The nanobody covered a largely helical, acid-rich surface of Cmr5, a protein of the CRISPR type III-B/RAMP module, from the Nitrospinae/Tectomicrobia group. Everything said here about structure and binding comes from computed models rather than measurements.

Target sequence: MKAEPVLAKLNELRKDAEGEGGVEEEALYHAFCFVSYEAGPFGEFVEKGKAPAGKKGVPPGARARAYLDALEGLREEVAGDEGGMEFIALDRAAGFIARTLGDFQAYLNEAGEGR

Starting nanobody: QVQLQESGGGLVQAGGSLTLSCAVSGLTSSTKAMGWFRQAPGKEREFVAAITLRRGRTYYTDSVKGRFTISRDNAKNTVFLQMNSLKPEDTAVYYCAAGSAILRKLLRNPEKYDYWGQGTQVTVSS

Residues are numbered sequentially along each chain, not by an antibody scheme. One side of the target site comprised D16, A17, E18, E20 and E24; the other ran from G73 to D81. In the starting model, the nanobody's CDR2 lay mainly against target E76 and E77, its CDR3 reached from V78 across to D16 and E20, and its CDR1 touched V78. Each step made substitutions in the nanobody and was compared with the baseline, the best design up to that point.

## Step 1: S29Y/R57Y

With S29Y in CDR1 and R57Y in CDR2, predicted affinity was much lower. S29 had only grazed target G80 and D81, and the tyrosine rested against G80. R57 had formed a salt bridge with target E24, whereas Y57 found no lasting partner. Binder R55 gained a bridge to E77, but removing a positive charge from this acidic surface was a plausible cost, although the two substitutions were not tested separately.

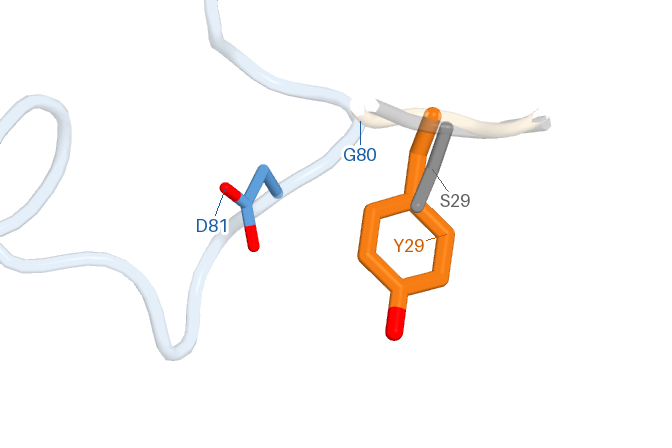
S29Y near target G80 and D81, with the old side chain gray, the new one orange and target residues blue. Only one of the repeated predictions is pictured each time, with dashes for its possible hydrogen bonds; the text follows the consensus of the predictions, so the two can differ.

## Step 2: R54W/I102V

The modelled interface deteriorated sharply with R54W in CDR2 and I102V in CDR3. R54 had bound target E76 through both a salt bridge and a backbone hydrogen bond, while I102 had nestled against L74, E77 and V78. The variant could not be placed reliably on the target. Tryptophan lacks arginine's charge and valine is shorter than isoleucine, so either could have contributed.

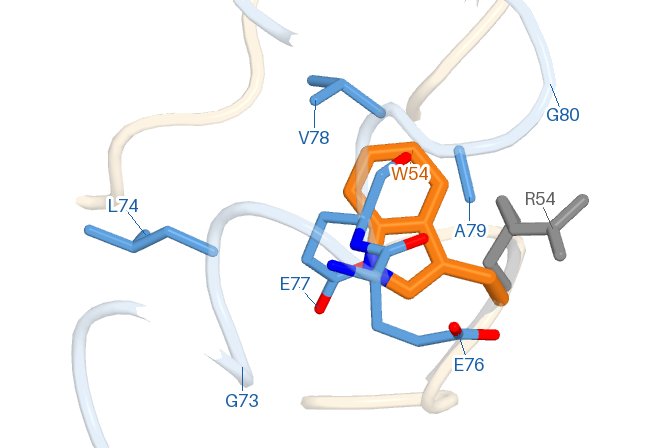
R54W laid onto the earlier design's pose, near target E76, E77 and A79.

## Step 3: L103N/K105D

The CDR3 pair L103N/K105D came out far behind in the prediction. L103 had lain against target D16 and A17, and K105 had hydrogen-bonded to the backbone of D16 and E18. No dependable binding geometry emerged for the variant. Asparagine probably offered poorer packing, and aspartate may have been repelled by the surrounding acids.

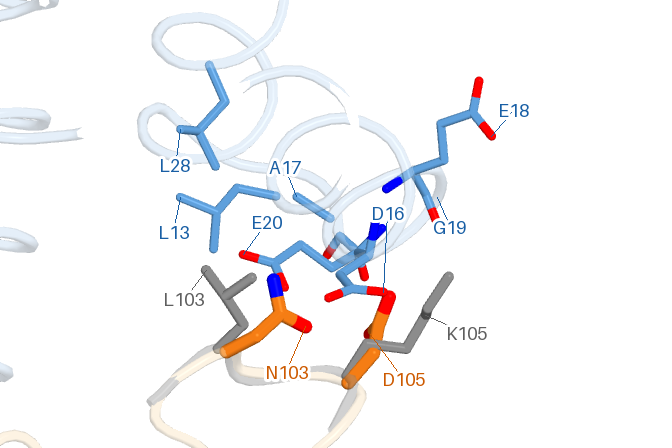
L103N/K105D laid onto the earlier design's pose, near target D16, A17, E18 and E20.

## Step 4: I102F/R104Y

I102F/R104Y, also in CDR3, left predicted binding essentially unchanged. F102 retained target E77 and V78 and reached L13, E86 and L90 in place of L74. Y104 exchanged the arginine's hydrogen bonds with E20 for a backbone bond to D16 and contact with G19 and E20. Binder R57 and Y59 gained bonds to E20, while K105 lost its bonds to E18 and E20. Gains and losses apparently balanced, and the starting design remained the baseline.

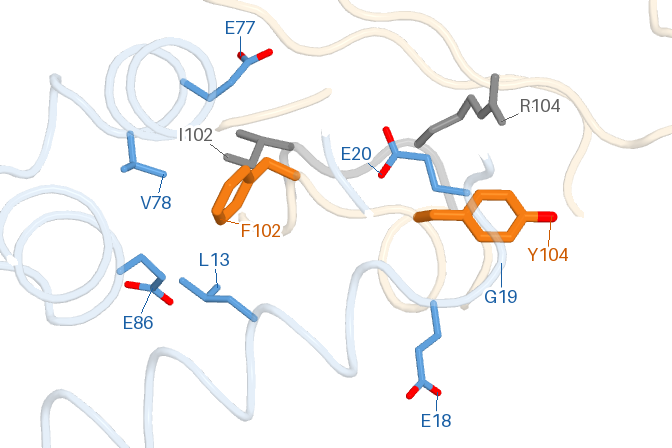
I102F/R104Y among target L13, G19, E20, E77, V78 and E86.

## Step 5: T28I/R108I

Predicted affinity was higher with T28I in CDR1 and R108I in CDR3. Neither position held a persistent contact with the target before or after, so direct interactions did not explain the gain. Elsewhere, binder R57 added a salt bridge to target E20 and Y59 a hydrogen bond to it, while I102 lost L74 and K105 lost hydrogen bonds to E18 and E20. An indirect effect on loop shape was possible. Both substitutions entered the baseline.

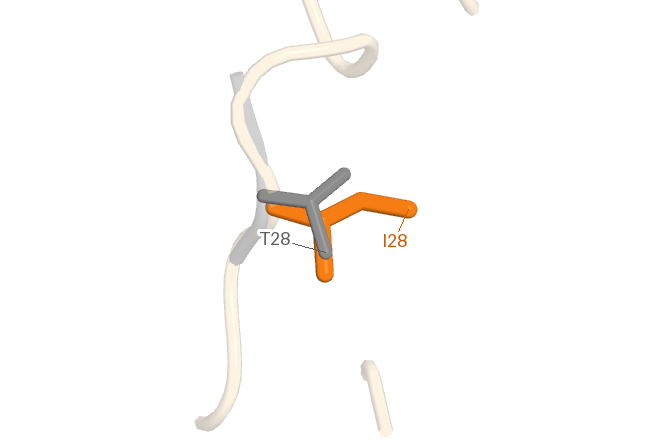
T28I, with no target residue close enough to be drawn.

## Step 6: Y59W/L106R

Combining Y59W in CDR2 with L106R in CDR3 made little difference to the modelled interface overall. Tryptophan preserved the tyrosine's hydrogen bond and packing with target E20. R106 kept the leucine's contact with D16 and added salt bridges to E12 and D16. However, binder K32 lost the bridge to D81 that it made in the baseline, and R54 lost part of its hold on E76. These losses may have offset the new charge pairs, and the baseline was kept.

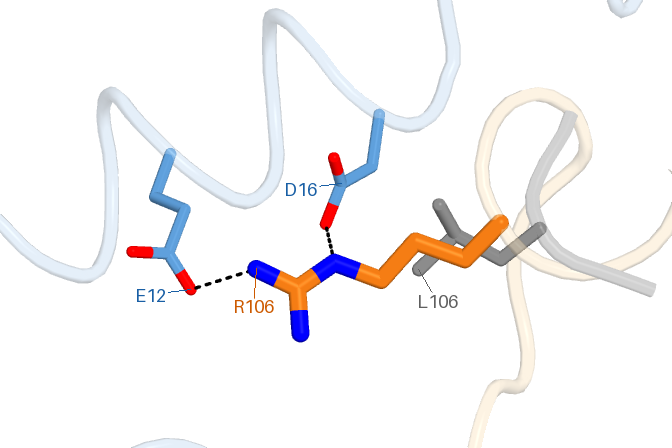
L106R beside target E12 and D16.

## Step 7: R54G

R54G alone made predicted binding much weaker. The arginine had stretched along target E76, E77 and A79, engaging both the carboxylate and the backbone of E76. Glycine, with no side chain, merely brushed E77. The bridges from binder K32 to D81 and from R57 to E24 also disappeared, suggesting that R54 helped to seat the neighbouring residues.

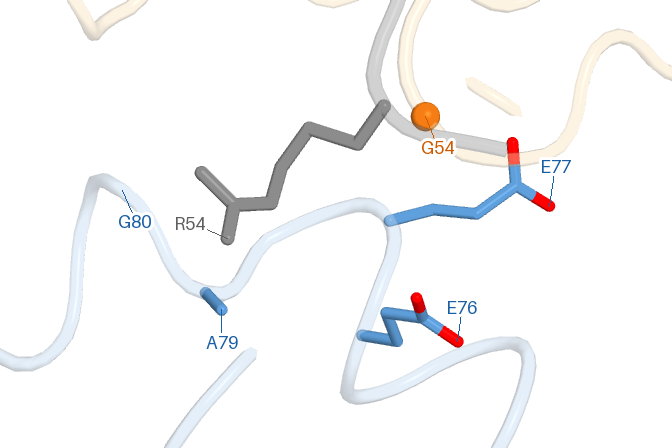
R54G near target E76, E77, A79 and G80.

## Step 8: R54K

The more conservative R54K also came out behind in the prediction, by a smaller margin. Lysine lay against target E77 but reproduced none of the arginine's interactions with E76 or A79. Binder R55 took up a salt bridge to E76, while K32 lost D81. Charge alone therefore seemed insufficient: arginine's broad guanidinium group, with its several hydrogen-bond donors, probably fitted this site better.

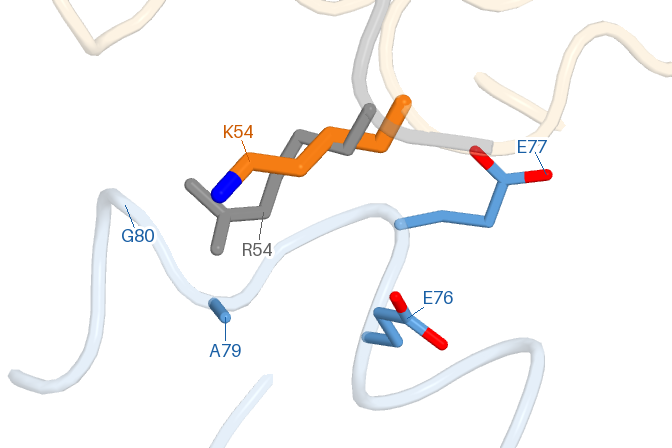
R54K near target E76, E77, A79 and G80.

## Step 9: K105H/L106Y

For K105H/L106Y in CDR3, predicted affinity was far lower. In the baseline, both residues touched target D16, and K105 formed a salt bridge with E18. The variant's position on the target was too uncertain to assign contacts. A mostly neutral histidine may have failed to replace the bridge, or the tyrosine may have been too bulky.

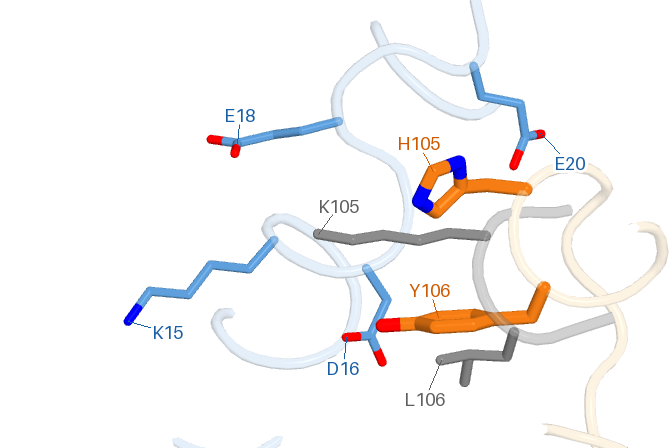
K105H/L106Y with target K15, D16, E18 and E20.

## Step 10: L103F

The modelled interface improved with the single CDR3 substitution L103F. Leucine had touched target D16 and A17; phenylalanine kept both and extended to E20, L28 and L74. The larger ring appeared to fill a partly hydrophobic recess between the two sides of the site, reaching two leucines without sacrificing an existing contact. F103 was carried forward into the baseline.

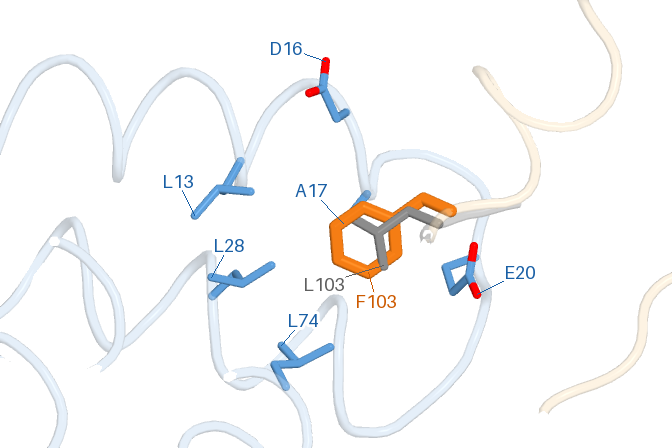
L103F among target D16, A17, E20, L28 and L74.

## Step 11: K105P

K105P in CDR3 gave weaker predicted binding. The lysine had lain against target D16, hydrogen-bonded to the backbone of K15 and paired with E18. Proline touched G19 and E20 instead and could supply neither polar interaction. Binder K32 also lost D81, and I102 lost V78. As in steps 3 and 9, the result was consistent with a need for a long, positive side chain here, although proline's rigidity might also have mattered.

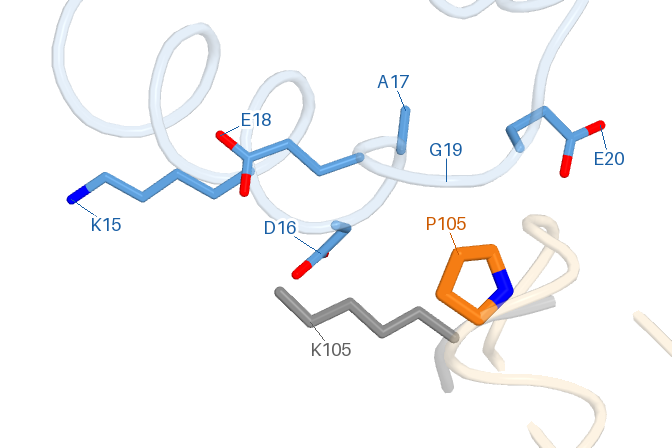
K105P near target K15, D16, E18, G19 and E20.

## Step 12: S100N/F103Y

With S100N/F103Y in CDR3, the design fell well behind in the prediction. Position 100 remained at the fringe of target E86, and Y103 touched the same residues as F103. Binder R55 gained salt bridges to E24 and E77, while contacts of R55 with E76, R57 with E24 and I102 with V78 were lost. These shifts did not clearly account for so large a drop. Burying a hydroxyl near target L28 and L74 may have been costly, but S100N could not be ruled out.

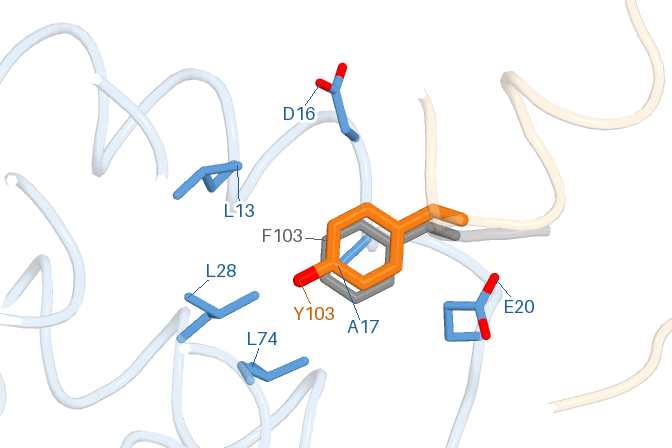
F103Y among target D16, A17, E20, L28 and L74.

## Step 13: K32E/Y59L

K32E in CDR1, together with Y59L in CDR2, caused the modelled interface to deteriorate markedly. K32 had rested on target V78 and bridged to D81 and E86; glutamate instead placed a negative charge near E77. Leucine, lacking a hydroxyl, lost the tyrosine's hydrogen bond to E20 and made no stable contact. Binder T52 and R54 also lost hydrogen bonds to E77 and E76, respectively, despite new bridges from R55. Repulsion and lost bonding probably both contributed.

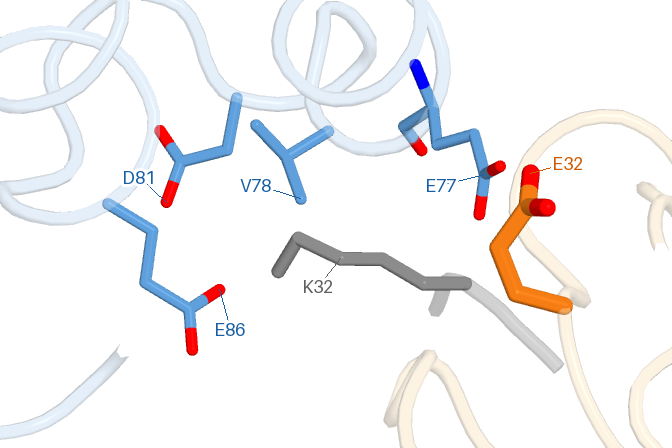
K32E near target E77, V78, D81 and E86.

## Step 14: S29A

Predicted affinity stayed about level with S29A in CDR1. Serine had skimmed target G80 and D81, and alanine sat against D81, while binder R57 lost its packing against E24. The serine hydroxyl evidently contributed little at this edge of the site. The substitution was not retained.

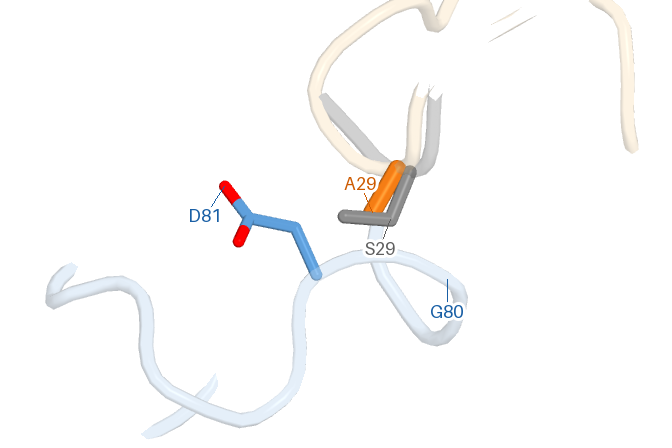
S29A beside target G80 and D81.

## Step 15: F103G/L106V

F103G/L106V in CDR3 left predicted binding far weaker. Glycine removed the ring that had reached target L28 and L74, and valine shortened the side chain against D16. The model settled on no trustworthy arrangement of the two proteins. An emptied recess was a likely cause, though the valine's share was unknown.

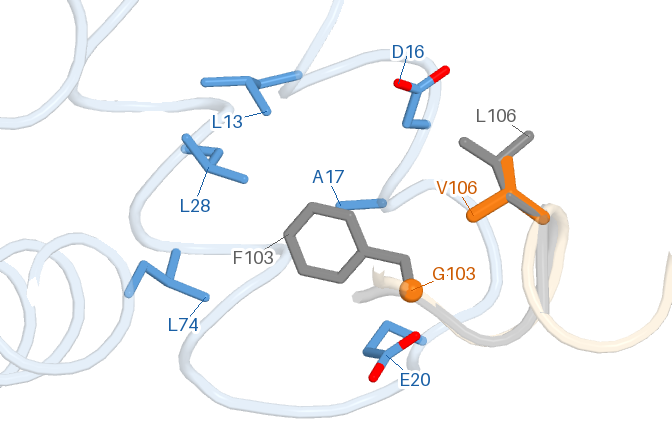
F103G/L106V laid onto the earlier design's pose, near target D16, A17, L28 and L74.

## What the predictions favored

The best design was the baseline from step 10, carrying T28I/L103F/R108I. It came out far ahead of the starting nanobody in the prediction, with a confidently modelled interface.

Final nanobody: QVQLQESGGGLVQAGGSLTLSCAVSGLISSTKAMGWFRQAPGKEREFVAAITLRRGRTYYTDSVKGRFTISRDNAKNTVFLQMNSLKPEDTAVYYCAAGSAIFRKLLINPEKYDYWGQGTQVTVSS

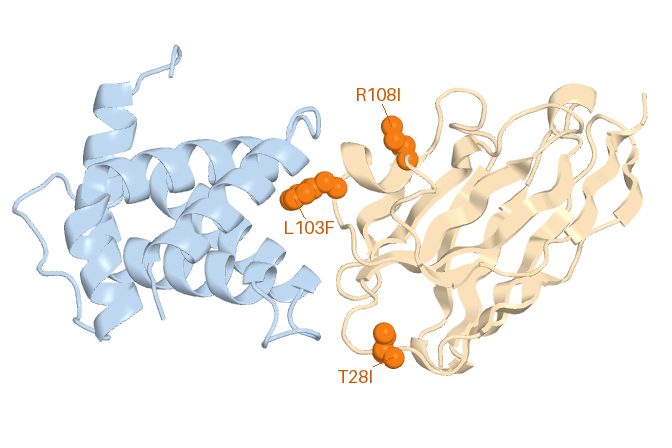
The whole final complex, with the target pale blue, the nanobody pale orange and the side chains that differ from the start as orange spheres.

The predictions favored a hydrophobic core ringed by positive charges. At the core, phenylalanine at binder position 103 reached target L28 and L74, with I102 alongside against E77 and V78. Around it, single substitutions supported arginine at 54, facing target E76, and lysine at 105, facing E18. Paired substitutions suggested keeping K32 for target D81 and E86, R57 for E20 and E24, and a hydrogen-bonding aromatic at 59 for E20. Binder T52 and R55, which held target E77, were never varied. The isoleucines at 28 and 108 helped as a pair, without touching the target.

The models argued against acidic residues at 32 or 105 and against giving up the arginine at 54, even for lysine. Small or polar side chains at 103 also fared poorly, though only in paired substitutions. Extra contacts were not enough in themselves: the clearest local gain came from filling hydrophobic space while preserving the surrounding salt bridges.